A binder at this site on mll1393, an uncharacterized isomerase from Mesorhizobium japonicum, faces a mixed chemical problem. Charged side chains, aromatic rings and exposed backbone lie close together, so covering the greasy surfaces risks burying polar groups without a partner.

Target sequence: MQTRNYLLYDVFTTERLAGNPLAVVLDCKGLDTIAMQAIAREFNLSETVFVLPPDNPKHKNRIRIFTPDYEMPFAGHPTVGSAIALAELAGESGAGIFVLEENIGPVRCAVSRHDGAAFAEFDLAKLPEPLQLEADPQAIGAALGLAPHEIGFENHRVAFWSAGVPYVTIPVANLEAAGRIRLDNQAWSELAPRKSEWAFASPYVYCRETVNHESAFHVRMIVPGTPSYEDPATGSAAAAFAGAIMHFDAPTDGISQLWIEQGLEMGRPSRIRLELTVQGGKLASARIGGHAVKVADGKLFI

The starting binder is a nanobody: ELQLVESGGGLVQAGGSLTVSCAASGFTFSRYAMGWSRQAPGKERELVAGISSGGSTYYADTVKGRFTISRDNAKNTLYLQMNSLKPEDTAMYYCAREYGRWGYPTNFDYWGQGTQVTVSG

Backbone model:
């Protein structure tokens, strides 16, 4: 076989040409890892998903997730986007629950319609944990081009959290401060904690002031590098951020649903829904969810 | 001032061995992944080897089993031991500081001036 069909979706958005783009390559039985990696490099998107038959026949599909350079065990927007894409491809427009098999394990996805658009959510496999942060908050502010008084709001402080991928969560005073950040990569690389032995953790900047009145927080996530890259919508960072919300806001017992806006400054407005289930003052479970919309489809000649 | 200074290049016979080194200054060496790349005349620059801040290593297929990358964090020095050298290994060898992204060893943000290795056959 010399062709594969693919879909392009914009994830964490109801509007085309916003959100975080995702390529979904269909019918990938017979493609080896080298071929998948080459196709992901060809797309050159944050991630590309490859759809395979499930190992367990009760599951919807198996998926593999690649950046242009390596395979991921799991990623948030690929899971949301794949869930919606596969449900729509099957003609399943109503509410449904199914399992996607990912390298991290089975992921239960709920697909529905929300505000007239396709919506998917999944339970976090790992709840956020605090990590030790050695860096001085004033130095972190300087690496973002901000003054010391612009770091923090209310009781929120710089922290380090992980729900699998660790992020430095950085409260800033307001939208004006968030809009002015410019990452000094040299300064950041000298002070940041590691996310791995090959990489420094990324800053996740947030404030209480929002552009959209329905949002609980405005956020920006910058992957350090030369050049740096601003991600439009970062599910794994929202998962880590749930730890900061629990620690600093201490929401009351019950279920809270929060919209987090991202990507506005880089020109791809996005919205991630974070659901927190709190019991006895502690996070019992959490969900990441969002909308996705089909942008294009086509054929790969491979 | 950030500096990467390579040394130890030279002329060596095929089958021989050579060690090149890179002295680093102006940054906290132990915090960074480091690497070696090479460029032969008329050819594209090629990543040869990488070493993470924690000591994990990467090698290009063309040099696996023959080359060894190492680092001495106390001396701020990166090394490349090259054994069983072939004429095809003739190139300018560059020390590079890797600003890793997502475990991606090819995102270099600074290079040295290079040291010439010439393998005569």
């Amino acid at each position: 076989m010399q062709t594969r069909n693919y879909l392009l979706y914009d994830v964490f958005t109801t509007e085309r040409l916003a959100g975080n783009p995702l390529a979904v390559v269909l019918d990938c039985k017979g493609l080896d890892t080298i071929a998948m990696q080459a196709i992901a490099r060809e797309f050159n998107l944050s991630e590309t998903v490859f759809v395979l038959p499930p190992d367990n026949p009760k599951h919807k599909n198996r998926i593999r997730i690649f950046t242009p350079d390596y395979e991921m065990p799991f990623a948030g927007h690929p899971t949301v986007g794949s869930a919606i894409a596969l449900a729509e491809l099957a003609g399943e427009s109503g509410a449904g629950i199914f399992v996607l098999e990912e390298n991290i394990g089975p992921v239960r996805c709920a697909v529905s319609r929300h505000d007239g658009a396709a919506f998917a959510e999944f339970d976090l496999a790992k709840l956020p944990e605090p990590l030790q942060l050695e860096a001085d908050p004033q130095a972190i502010g300087a690496a973002l081009g901000l003054a010391p008084h612009e770091i923090g709001f209310e009781n929120h402080r710089v922290a380090f959290w992980s729900a699998g991928v660790p992020y430095v969560t950085i409260p800033v005073a307001n939208l004006e401060a968030a809009g002015r950040i410019r990452l000094d990569n040299q300064a950041w690389s000298e002070l940041a904690p590691r996310k791995s032995e090959w990489a420094f953790a990324s800053p996740y900047v947030y404030c209480r002031e929002t552009v959209n009145h329905e949002s609980a927080f405005h956020v920006r996530m910058i992957v350090p590098g030369t050049p740096s890259y601003e991600d439009p919508a970062t599910g794994s960072a929202a998962a880590a951020f749930a730890g900061a919300i629990m620690h600093f806001d201490a929401p009351t017992d019950g279920i809270s649903q929060l919209w987090i806006e991202q990507g506005l400054e880089m020109g791809r407005p996005s919205r991630i829904r974070l659901e927190l289930t709190v019991q006895g003052g502690k996070l019992a479970s959490a969900r990441i969810g969002g909308h996705a919309v089909k942008v294009a489809d086509g054929k790969l000649f491979i | 001032e950030l500096q990467l200074v390579e040394s130890g290049g030279g002329l060596v016979q095929a089958g021989g061995s050579l060690t090149v080194s890179c002295a680093a200054s102006g940054f906290t060496f132990s915090r960074y992944a480091m690497g070696w790349s090479r460029q032969a005349p008329g050819k594209e620059r090629e990543l040869v080897a990488g070493i993470s801040s924690g000591g994990s290593t990467y090698y290009a297929d063309t040099v696996k089993g023959r080359f060894t990358i190492s680092r001495d964090n106390a001396k701020n020095t990166l090394y490349l031991q090259m054994n069983s050298l072939k004429p095809e290994d003739t190139a300018m060898y560059y020390c590079a500081r890797e600003y890793g992204r997502w475990g991606y060893p090819t995102n270099f943000d600074y290079w040295g001036q290079g040291t010439q290795v010439t393998v005569s056959g």

Numbering is sequential along each chain rather than by an antibody scheme, and CDR1, CDR2 and CDR3 are the binder's recognition loops. Every structure and outcome here is computed, with nothing measured in a laboratory.

## Variant 1

Binder T28, in CDR1, hydrogen-bonds to target E190, while binder P105, in CDR3, rests on target W198. Suppose T28K+P105Y is present. Is this a poorer binder?

Prediction: Yes, a far poorer one, and the starting design stays.

No reliable binding arrangement emerges, so contacts cannot explain the loss or assign it to either change.

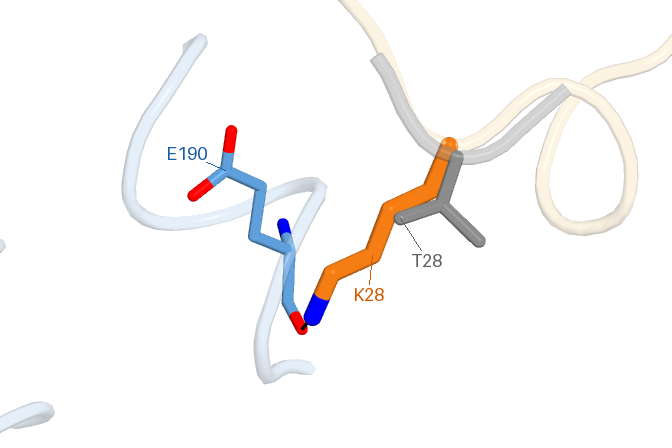
T28K near target E190, with the old side chain gray, the new one orange and the target's residues blue. In every panel, a dashed line is a polar contact in that particular model; the description keeps to bonds found in a majority of the models.

## Variant 2

In CDR3, binder Y99 lies against target S189, F200, P224 and G225, and binder G103 grazes target W198 and A199. How does Y99D+G103Y affect the thermodynamic favourability of binding?

Prediction: It is about the same, and neither change is kept.

The backbone of binder D99 hydrogen-bonds to target N185, and binder Y103 meets target D69 and Y70. Binder E98 gains a salt bridge to target R194, but binder Y32 and S53 lose hydrogen bonds, so gains and losses may cancel.

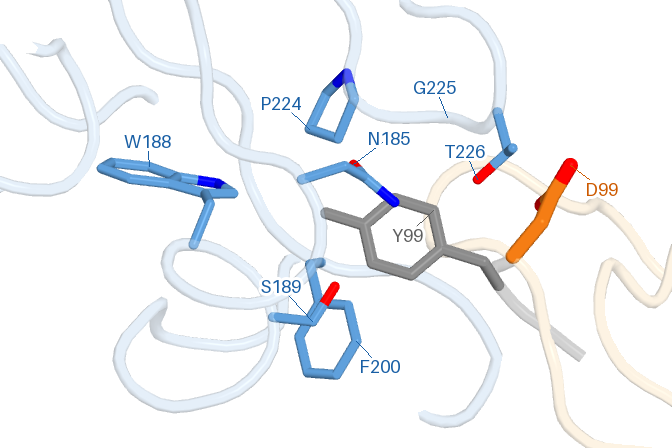
Y99D among target N185, W188, S189, F200, P224, G225 and T226.

## Variant 3

Binder S52, in CDR2, touches target W198 and hydrogen-bonds to target E197. In CDR3, R101 and W102 both contact target V223, the arginine also bonding to the target backbone at P224 and P227 and the tryptophan engaging target Y70. Is binding enhanced by S52F+R101L+W102L?

Prediction: No, it is greatly diminished, and the changes are dropped.

The binder cannot be placed with confidence. Losing polar side-chain bonds or crowding position 52 could be responsible, but no contacts are available to confirm either.

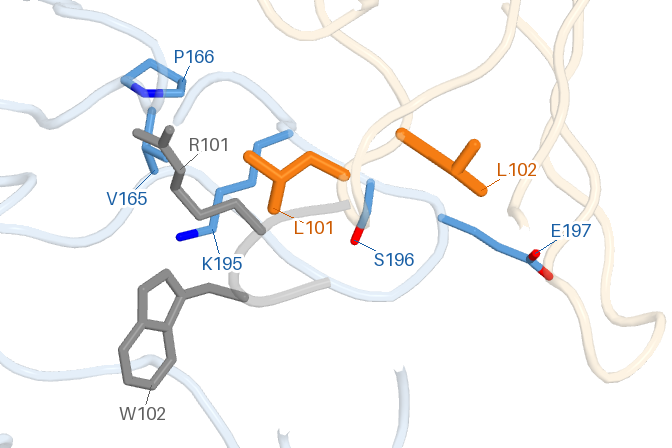
R101L+W102L near target V165, P166, K195, S196 and E197, with the old binder overlaid on the new pose.

## Variant 4

Binder T106, in CDR3, makes no lasting contact with the target. Does binding rise after T106P?

Prediction: No, it stays about flat, leaving the start as the best design so far.

Binder P106 and Y104 settle against target W198, and binder E98 pairs with target R194. Binder Y32 and S53 again lose hydrogen bonds, which may offset these gains.

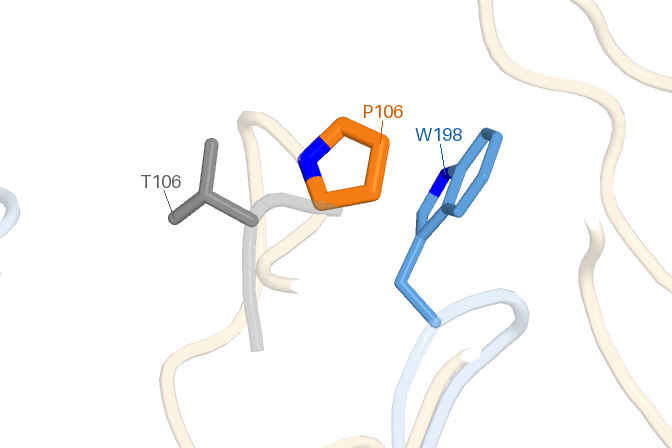
T106P beside target W198, with the old binder overlaid on the new pose.

## Variant 5

Binder G100, in CDR3, only skims target W198, A199 and F200. Its neighbours R101 and W102 between them hold target Y70, V223, P224 and P227. Does G100Y+R101G+W102R weaken the interaction?

Prediction: No, the interaction tightens slightly, and this becomes the best design so far.

Binder Y100 lies against target N185 and G225, binder G101 pairs backbone to backbone with target F200, and binder R102 meets target P224. The salt bridge from binder E98 to target R194 also forms. Glycine may let the backbones approach closely, though no single change can be credited.

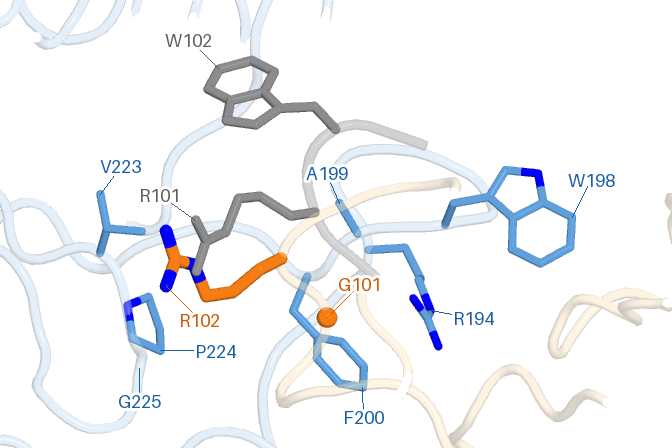
R101G+W102R near target R194, W198, F200 and P224, with the old binder overlaid on the new pose.

## Variant 6

Binder Y104, in CDR3, now leans on target W198. Suppose Y104D is present. Does the nanobody become a poorer binder?

Prediction: Yes, a poorer one, so the change is set aside.

Binder D104 finds no steady partner, although binder Y99 and Y100 gain hydrogen bonds to the target backbone. In this version of the loop, aspartate probably gives up aromatic packing without adequate compensation.

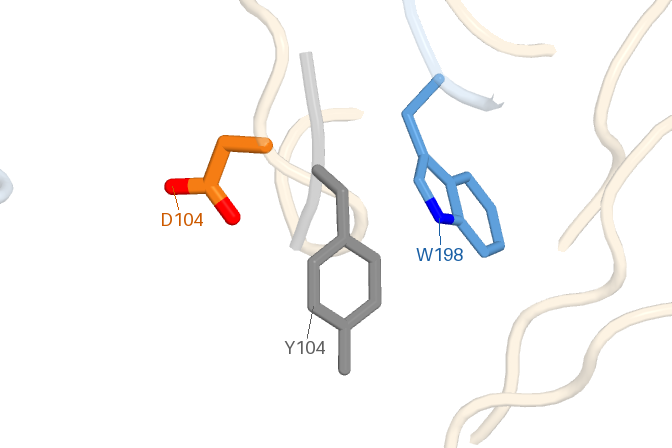
Y104D beside target W198.

## Variant 7

In the best design so far, binder T106 still lacks a steady target contact. How does T106P affect the thermodynamic favourability of binding in this remodelled CDR3?

Prediction: It is essentially unaffected, and the change is not kept.

Binder P106 again meets target W198, while binder Y100 hydrogen-bonds to target K195 and S202 and touches target V223. These added contacts do not explain the flat result.

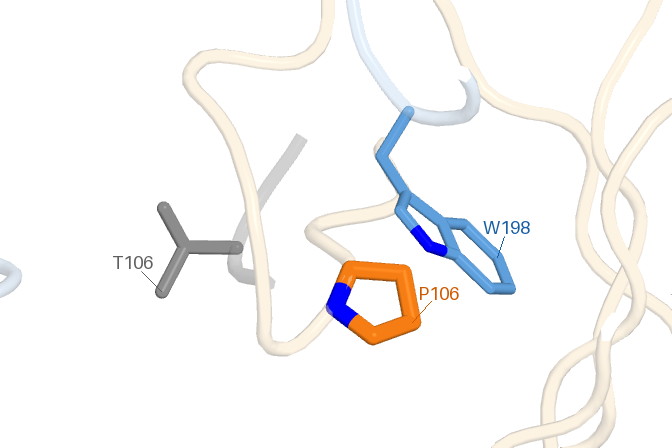
T106P and target W198, with the old binder superimposed on the new pose.

## Variant 8

Binder Y99 now sits against target G225 and T226, hydrogen-bonding to the latter's backbone, while binder T106 remains unengaged. Is binding enhanced by Y99N+T106P?

Prediction: Yes, it is enhanced, and both changes are carried forward.

Binder N99 only brushes target G225 and T226, and binder P106 rests on target W198. Since T106P alone makes little difference, the gain points to Y99N, by itself or together with the proline. A smaller side chain may let this loop settle more easily, but the contacts do not show why.

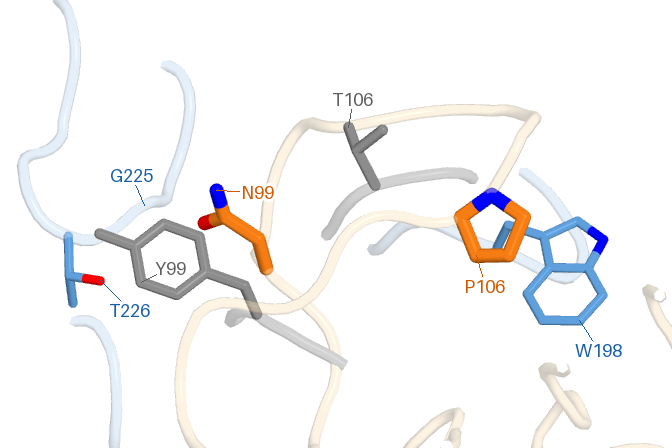
Y99N+T106P with target W198, G225 and T226.

## Variant 9

Along CDR3, binder N99 brushes target G225 and T226, binder G103 grazes target W198, and binder Y104 leans on that same ring. Binder P105 just reaches target Y70, and binder N107 has no steady partner. Does binding rise after N99D+G103Y+Y104D+P105Y+N107Y?

Prediction: Yes, it rises greatly, making this the best design so far.

Binder D99 fits against target G225 and T226, hydrogen-bonding to the threonine's backbone and side chain. Binder D104 hydrogen-bonds to target S196 and touches target A199, while binder Y105 lies against target Y70. Binder Y103 makes only glancing contacts and Y107 no steady ones. Elsewhere, binder Y110 gains a hydrogen bond to target T226, and CDR1 loses some bonds to target E190.

Short hydrogen-bond acceptors and an aromatic pairing plausibly suit these target loops, but the credit belongs to the group. Y104D, unfavourable alone, now finds a partner, perhaps because its neighbours reshape the loop.

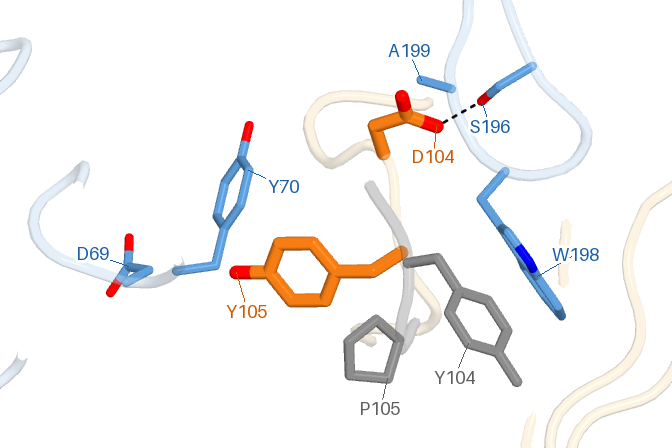
Y104D+P105Y with target D69, Y70, S196, W198 and A199, the old binder overlaid on the new pose.

## Variant 10

Binder S52 sits against target E197 and W198. In CDR3, E98 forms a salt bridge with target R194, and binder Y107 has no lasting contact. Does S52T+E98D+Y107K weaken the interaction?

Prediction: No, it is essentially unaffected, and the changes are not adopted.

Binder T52 keeps the serine's contacts and K107 finds no partner. Binder D98 loses the salt bridge, and D104 slips off target A199. The contacts do not explain why these losses cost so little.

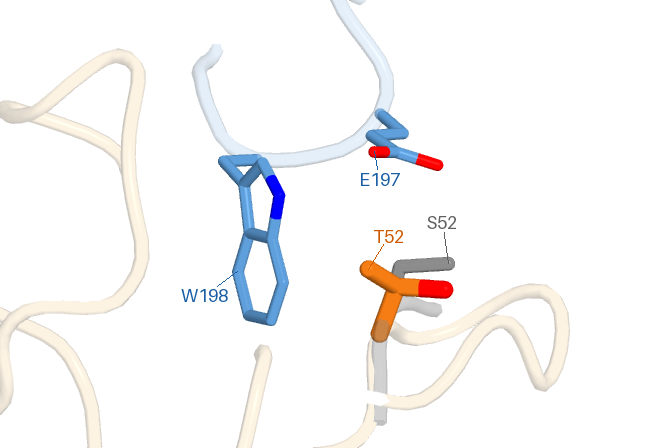
S52T beside target E197 and W198.

## Variant 11

Binder R97, at the base of CDR3, now has no steady target contact, like Y107, whereas binder E98 pairs with target R194. Suppose R97K+E98G+Y107S is present. Is this a poorer binder?

Prediction: Yes, a far poorer one, and it is discarded.

None of the new residues holds the target. The salt bridge disappears, and binder D99 loses part of its grip on target T226. Glycine may both remove a charge pair and loosen the loop, though the other changes could contribute.

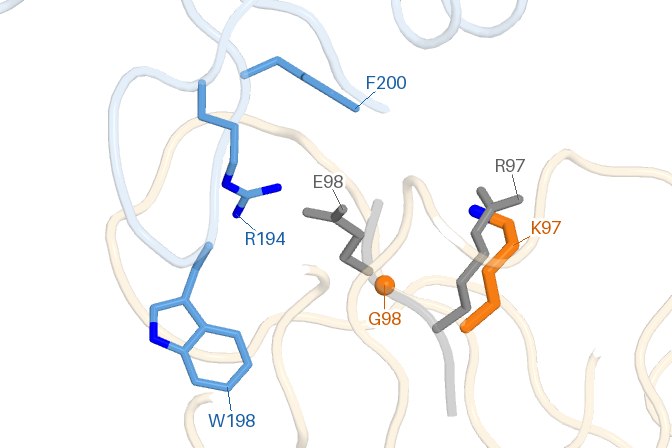
R97K+E98G near target R194, W198 and F200.

## Variant 12

Binder E98 reaches target R194 with a side chain one carbon longer than aspartate's. How does E98D alone affect the thermodynamic favourability of binding?

Prediction: It goes down slightly, so glutamate stays.

Binder D98 only grazes target R194 and W198. The charge is unchanged, so the small penalty probably reflects shorter reach.

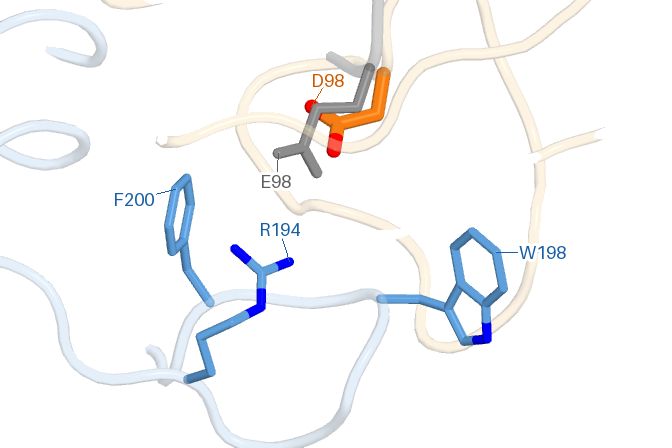
E98D near target R194, W198 and F200.

## Variant 13

Binder E98 pairs with target R194, binder Y107 has no steady partner, and its CDR3 neighbour F108 skims target W198. Is binding enhanced by E98D+Y107K+F108Y?

Prediction: No, it is diminished, and the best design so far stands.

Binder K107 forms a salt bridge with target D69, but the bridge to target R194 is lost, and binder D98 and Y108 only brush target W198. The new charge pair apparently fails to compensate. The added hydroxyl at binder position 108 may also carry a cost, but it is not tested alone.

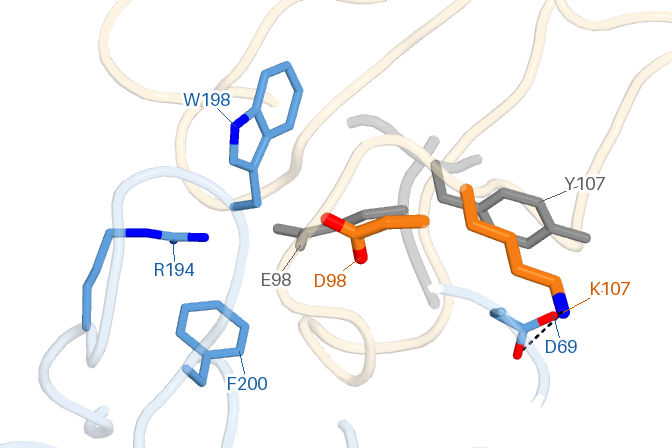
E98D+Y107K with target D69, R194, W198 and F200.

## Variant 14

Binder E98 bridges to target R194 and binder Y107 lacks a steady contact. Does binding rise after E98G+Y107S, with binder R97 left in place?

Prediction: No, it falls sharply, and the changes are rejected.

Neither new residue engages the target, and binder D99 loses its hydrogen bonds to target T226. R97K is therefore not needed for a large loss. Because E98D breaks the salt bridge at little cost, the further damage may come from glycine's flexibility or from losing a loop-supporting role of binder Y107.

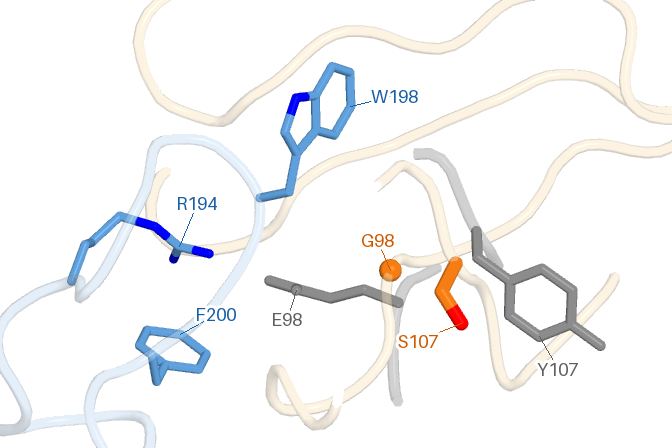
E98G+Y107S near target R194, W198 and F200.

## What the target wants

The best design overall is variant 9, predicted to bind far better than the start. It accumulates Y99D+G100Y+R101G+W102R+G103Y+Y104D+P105Y+T106P+N107Y, all in CDR3.

Final sequence: ELQLVESGGGLVQAGGSLTVSCAASGFTFSRYAMGWSRQAPGKERELVAGISSGGSTYYADTVKGRFTISRDNAKNTLYLQMNSLKPEDTAMYYCAREDYGRYDYPYFDYWGQGTQVTVSG

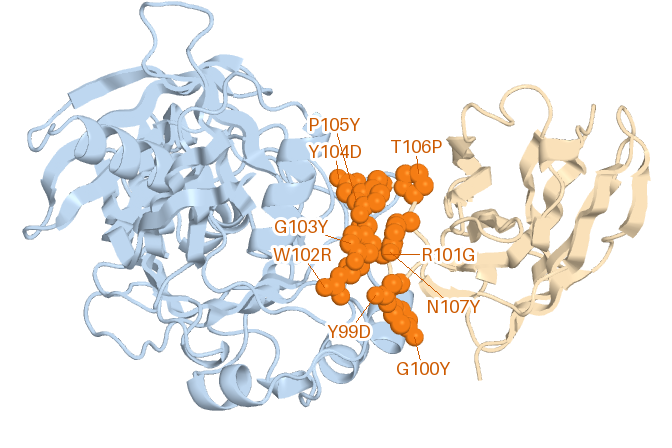
The final complex, with the target pale blue, the binder pale orange and side chains that differ from the start as orange spheres.

The predictions favor a binder that retains its polar CDR1 and CDR2 contacts: T28, R31 and Y32 around target S189 and E190, and S52, S53 and S56 around target R194 and E197. The ring of target W198 is covered by binder residues including A33, Y58 and P106.

In CDR3, they favor glutamate at 98, long enough to reach target R194, and a small polar residue at 99 facing target T226. Other preferences are supported only in combination: tyrosine at 100 against target N185 and Q186, glycine at 101 beside the backbone of target F200, arginine at 102 along target P224, aspartate at 104 for target S196, and tyrosine at 105 against target Y70.

They disfavor E98G+Y107S, T28K+P105Y, the hydrophobic set S52F+R101L+W102L, and Y104D without its accompanying loop changes. An extra contact, even a salt bridge, does not guarantee better predicted binding, so each side chain is best judged within the loop that presents it.